# Editing a minibinder against a SAM-dependent methyltransferase

The target is a SAM-dependent methyltransferase from Gammaproteobacteria.

Target sequence: MTSTEILPSRLMPDIIERLENRSPLMVLDVGMGVKETVSYFGSRRCRLHFSAFHEALFSPPKIKNTQPVGQVIDKKAEEQSLYDAWLKTFQSAMSFEASTRFDVCLFWDFFNYLDDIPLAAFSEALRPFIKPETLAHAYLLLKPSPDVMNREYGIHSPGEISVRPGTYSALTSFPRPQARVTGMLKGFAVNHSVLRRDGLLEVSLKAAR

Starting binder: MSEIEKFKISNGKAILTIEEENGKVKRAKLTFPDGESFRVRNLSFEKLEDGSVLLNSIEIEEKEE

Every structure and binding effect here is a computer prediction, not a measurement.

## I60->E

Does the I60->E mutant weaken or strengthen the binder's association with the target?

Prediction: It weakens it greatly. Binder I60, on the last strand, rests against the target's helical V38 and G42 and strand residue L48. The mutant has no reliable pose, plausibly because this nonpolar patch offers a charged glutamate no partner. The starting binder remains the working design.

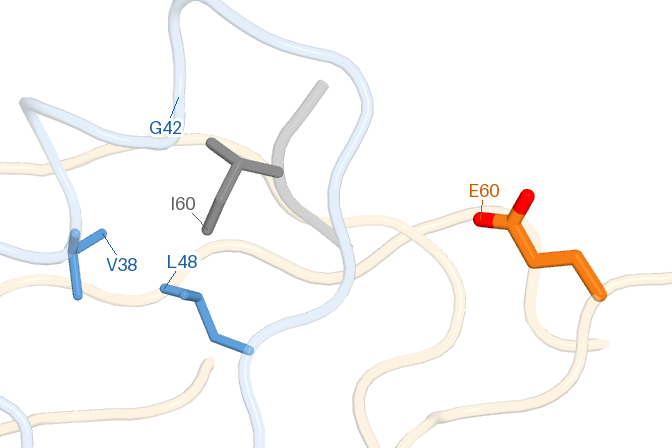
I60->E, overlaid on the earlier pose near target V38, G42 and L48, with the old side chain gray, the new one orange and target residues blue. Here and below, any dashes link polar atoms that lie close in one sampled model; the text follows the consensus of the predictions, so the two can differ.

## I58->W

Is the effect of I58->W on affinity enhancing, neutral or detrimental?

Prediction: Detrimental. On the same strand, binder I58 forms a backbone hydrogen bond with target L48 and lies against target F50. With tryptophan the pose becomes uncertain, perhaps because the large ring cannot fit between closely paired strands. I58 stays.

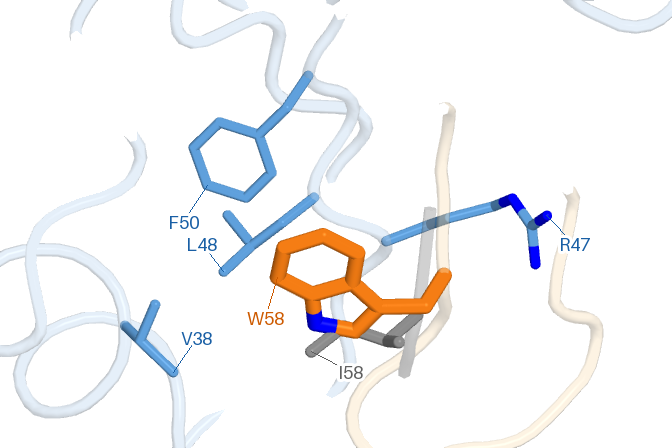
I58->W beside target V38, R47, L48 and F50.

## F32->H + E46->K + L54->I

Were the binder to carry F32->H + E46->K + L54->I, how would it fare against the working design?

Prediction: Likely worse. Binder strand residue F32 covers target V34, K35 and V38, while E46 grazes target S95 and L54 touches target A52. The mutant cannot be placed with confidence. Polar histidine may cover the valines poorly, but no edit is isolated, and none is kept.

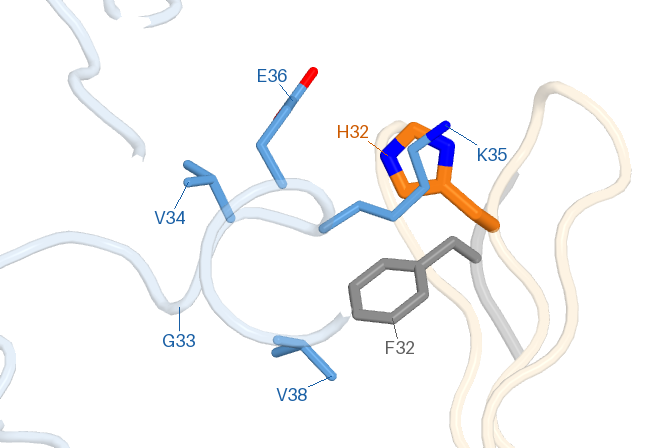
F32->H, overlaid on the earlier pose near target G33, V34, K35, E36 and V38.

## N11->S + S44->R

Would N11->S + S44->R be expected to raise or lower binding?

Prediction: Raise it, most likely. Binder strand residue S44 only brushes target R47, whereas arginine reaches a target loop, forming a hydrogen bond to the S95 backbone and a salt bridge with E97. Binder loop position 11 stays in faint contact with target M32 and S51. Arginine's reach and charge are the likelier cause, though the edits come together. Both enter the working design.

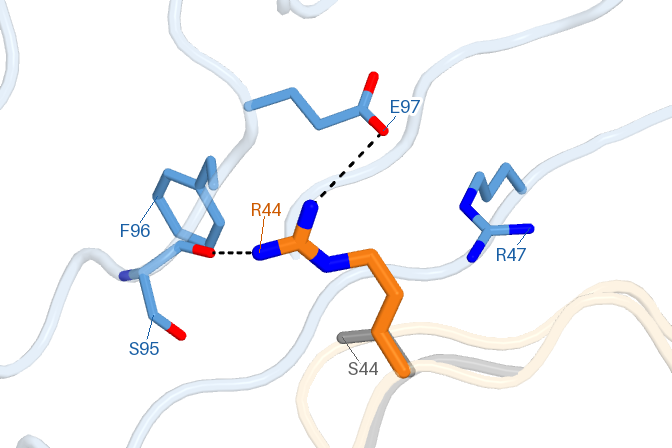
S44->R with target R47, S95, F96 and E97.

## S10->R

What would you expect S10->R to do to binding strength, if anything?

Prediction: Probably strengthen it. Binder loop residue S10 has no lasting target contact. Arginine lies against E55, on a target helix, and forms a salt bridge with it, while binder S11 gains a hydrogen bond to the same glutamate. A long, positive side chain seems to anchor this loop, and the edit is kept.

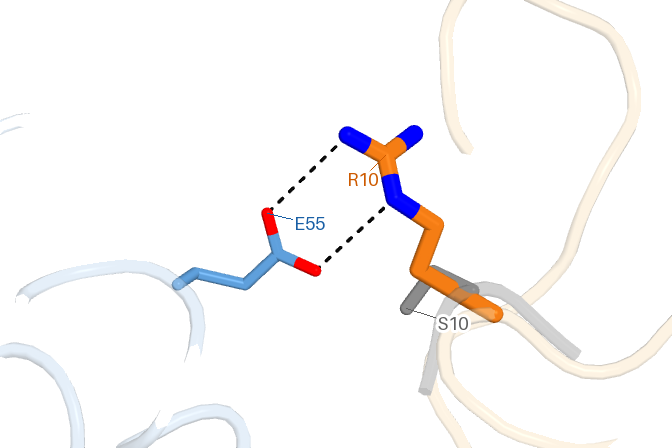
S10->R beside target E55.

## K8->N + T17->P

Does K8->N + T17->P weaken or strengthen the association?

Prediction: It weakens it. These positions, on the binder's first and second strands, make no steady target contact before or after. Binder R10 and K13 pick up target M32, and I60 picks up target F41, but binder S11, L54 and S57 lose contacts with target E55, A52 and R47, respectively. Proline lacks a backbone NH and may disturb its strand, though either edit could be responsible. Both are dropped.

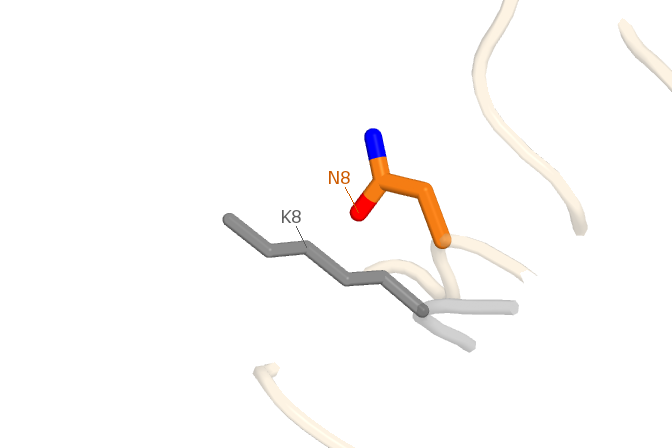
K8->N, with no target residue close enough to draw.

## K8->N + L54->K + N56->I

How would you classify K8->N + L54->K + N56->I: enhancing, neutral or detrimental?

Prediction: Detrimental. Binder K54 touches target A52 as leucine does, and position 8 remains out of contact. Binder I56 keeps the backbone hydrogen bond with target F50 but lacks asparagine's bond to target S95. Binder S11 also loses target E55. The blame cannot be divided, and the working design is unchanged.

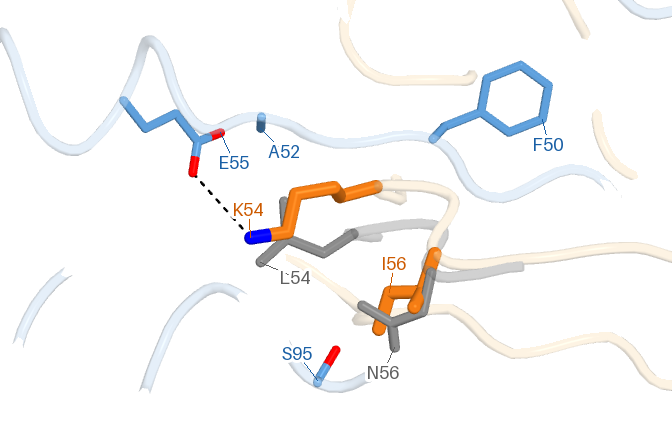
N56->I and L54->K near target F50, A52, E55 and S95.

## R10->A + F38->M

How would a binder carrying R10->A + F38->M compare with the working design?

Prediction: Likely far worse. Alanine cannot form binder R10's salt bridge with target E55, and flexible methionine replaces binder F38, a strand residue whose ring lies on target K35, V38 and S39. No dependable pose emerges. Either loss could matter, and both edits are discarded.

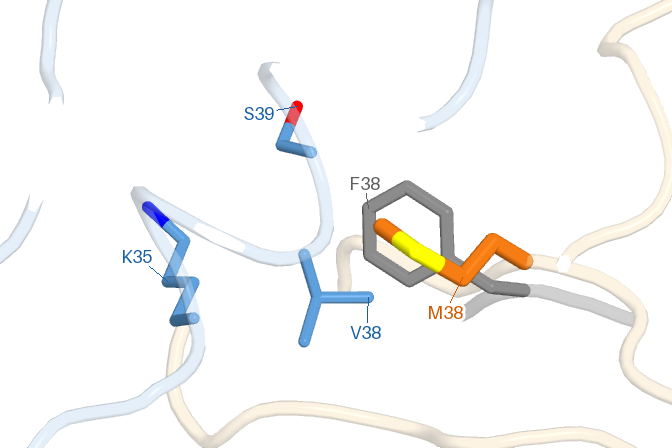
F38->M beside target K35, V38 and S39.

## N56->I

Should N56->I alone raise or lower binding?

Prediction: Neither; binding likely stays about the same. The binder's backbone bond with target F50 persists, and isoleucine leans on target S95 where asparagine forms a hydrogen bond. The two contacts seem roughly interchangeable. The working design retains N56.

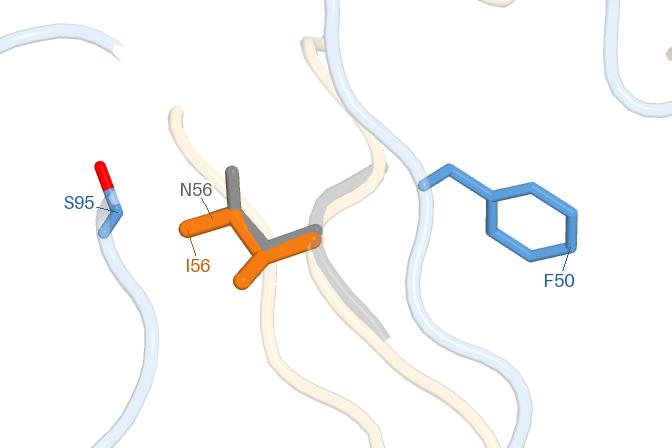
N56->I with target F50 and S95.

## R10->H + N42->L

What, if anything, would R10->H + N42->L do to binding strength?

Prediction: Probably weaken it sharply. Histidine, shorter and mostly uncharged, touches target E55 without a salt bridge, and binder S11 loses its bond there. Binder loop residue N42 has a backbone hydrogen bond to target R47 that vanishes with leucine. Binder S57 also lets go of R47, while binder L43 and the like-charged R41 approach it. Both polar anchors appear to suffer, so the edits cannot be judged separately. Neither is kept.

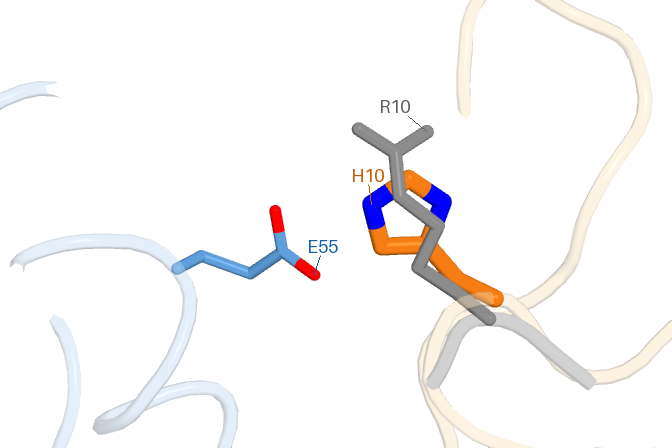
R10->H beside target E55.

## N22->K + N56->I + I60->V

Does N22->K + N56->I + I60->V weaken or strengthen the association?

Prediction: It strengthens it. Binder loop position 22 stays clear of the target, and I56 again rests on target S95. Binder V60 remains nonpolar but touches only target G42, giving up V38 and L48. Meanwhile binder I58 settles against target L48, and binder K13 gains a salt bridge with target E152. Since N56->I alone is neutral, the gain probably needs at least one of the other edits. All three join the working design.

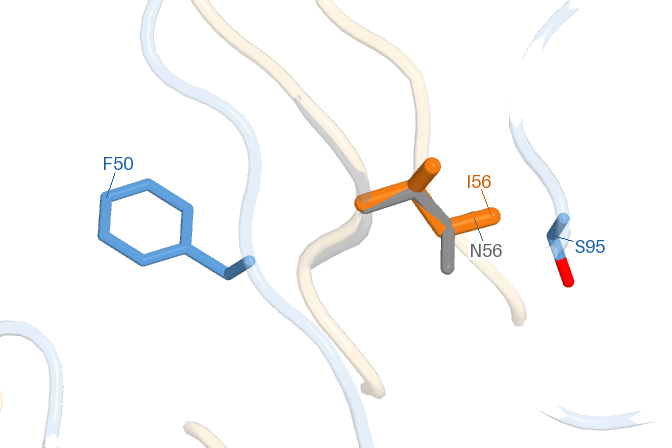
N56->I near target F50 and S95.

## I58->G + E59->R

Is I58->G + E59->R enhancing, neutral or detrimental for affinity?

Prediction: Strongly detrimental. Binder G58 keeps the backbone bond with target L48 but has no side chain to cover L48 and F50. Binder E59 forms a salt bridge with target R47, whereas R59 sits against the like-charged target R45. Lost nonpolar contact and repulsion probably both contribute, even though binder V60 reaches target V38. The mutant is set aside.

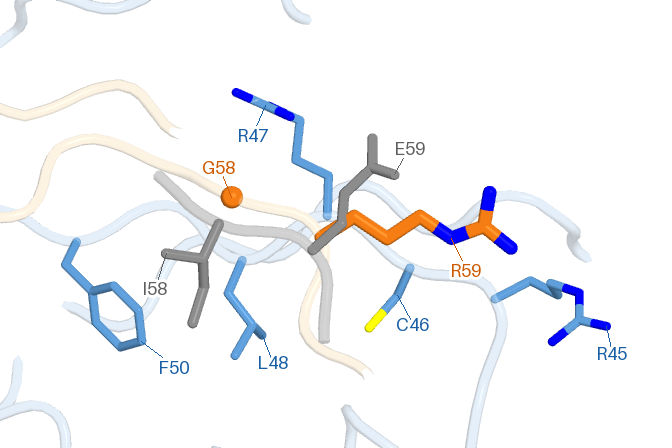
I58->G and E59->R along target R45, C46, R47, L48 and F50.

## S11->L + I58->L

With S11->L + I58->L, how would the binder fare against the working design?

Prediction: Likely worse. Binder L58 preserves isoleucine's contacts, and L11 reaches target F50. However, binder R10 loses target E55. Binder R44 gives up the target's S95 backbone, pairing with E97 but nearing the positive R47. A bulky residue at 11 may displace the loop, though L58 is not cleared. Neither edit is kept.

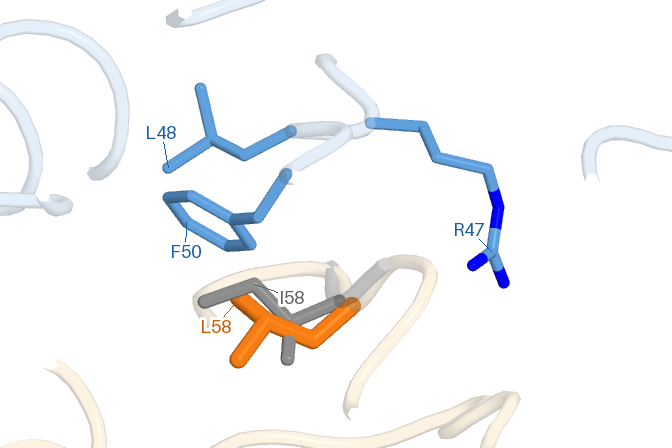
I58->L beside target R47, L48 and F50.

## E64->I

Is E64->I expected to raise or lower binding?

Prediction: Raise it, most likely. Neither residue, near the end of the binder's last strand, makes steady target contact. Elsewhere binder I9 gains target M32, while binder R10, F38 and L54 lose close packing with target E55, K35 and A52, respectively. These contacts do not explain the gain, although isoleucine's preference for strands might help. The edit enters the working design.

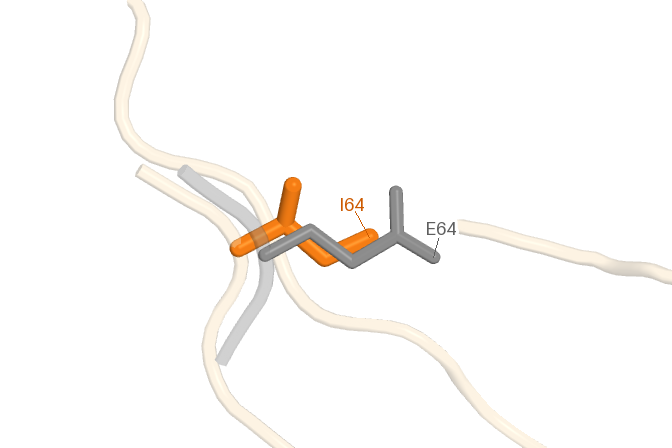
E64->I, with no target residue near enough to show.

## K8->N + I9->L + E20->K

What would you expect of binding strength after K8->N + I9->L + E20->K?

Prediction: It probably weakens. Binder loop residue I9 touches target M32, but leucine does not, and strand positions 8 and 20 stay out of contact. Binder R10 and L54 regain their packing, yet binder S11 loses target E55 and K13 loses target E152. The loop may shift, though no single edit can be blamed. All are dropped.

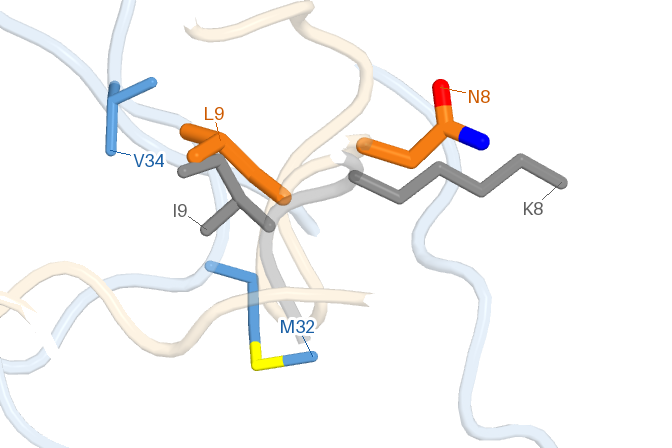
I9->L and K8->N near target M32 and V34.

## F7->K

Does F7->K weaken or strengthen the association?

Prediction: It weakens it greatly. Binder F7, on the first strand, has no steady target contact, yet the mutant lacks a trustworthy pose. The contacts give no explanation; the ring may support the binder's own fold in a way that lysine cannot. F7 stays.

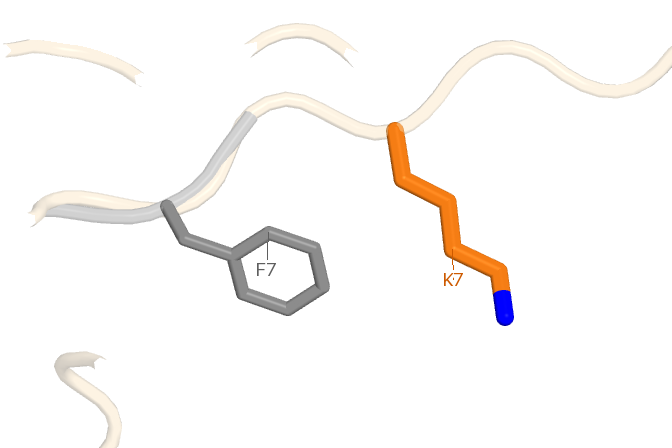
F7->K, overlaid on the earlier pose, with no target residue close enough to draw.

## K8->N

Is K8->N by itself enhancing, neutral or detrimental?

Prediction: Strongly detrimental. Neither side chain makes steady target contact, but binder I9 loses target M32 and binder S11 loses target E55. That S11 bond disappears in every mutant carrying K8->N, suggesting that asparagine unsettles the adjoining loop and contributes to those earlier setbacks. K8 stays.

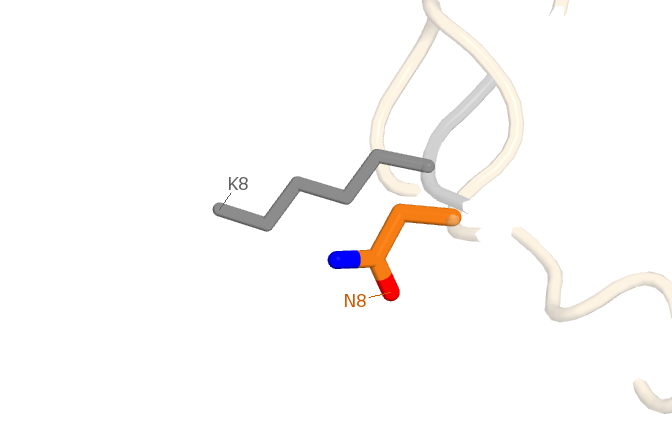
K8->N, with no target residue near enough to show.

## The final design

The best design carries S10->R + N11->S + N22->K + S44->R + N56->I + I60->V + E64->I. It is predicted to bind far better than the starting binder, with a confidently modelled interface.

Final binder: MSEIEKFKIRSGKAILTIEEEKGKVKRAKLTFPDGESFRVRNLRFEKLEDGSVLLISIEVEEKIE

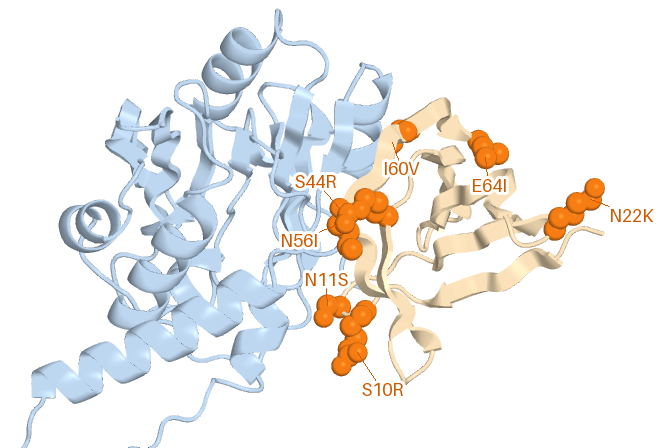
The final complex, with the target pale blue, the binder pale orange and side chains that differ from the start as orange spheres.

## What does this target want from a binder?

The predictions favor a binder strand whose backbone pairs with target L48 and F50 through positions 58 and 56. Isoleucine is favored at 58, asparagine or isoleucine suits 56, and a nonpolar valine or isoleucine suits 60. Binder L55 adds cover for target F50, while the aromatic F32 and F38 cover the surface around target V38.

Around this core, the predictions favor complementary polar groups. Binder R10 and a small, polar S11 meet target E55, and binder K13 meets target E152. Binder N42, S57 and E59 hold target R47, binder D34 and E36 pair with target K35, and binder R44 reaches the target's S95 backbone.

They disfavor glutamate at 60 and tryptophan at 58 and, on the evidence of combined edits, glycine at 58, arginine at 59 and losing R10. Positions without steady target contact matter too: the predictions favor isoleucine at 64 and keeping F7 and K8.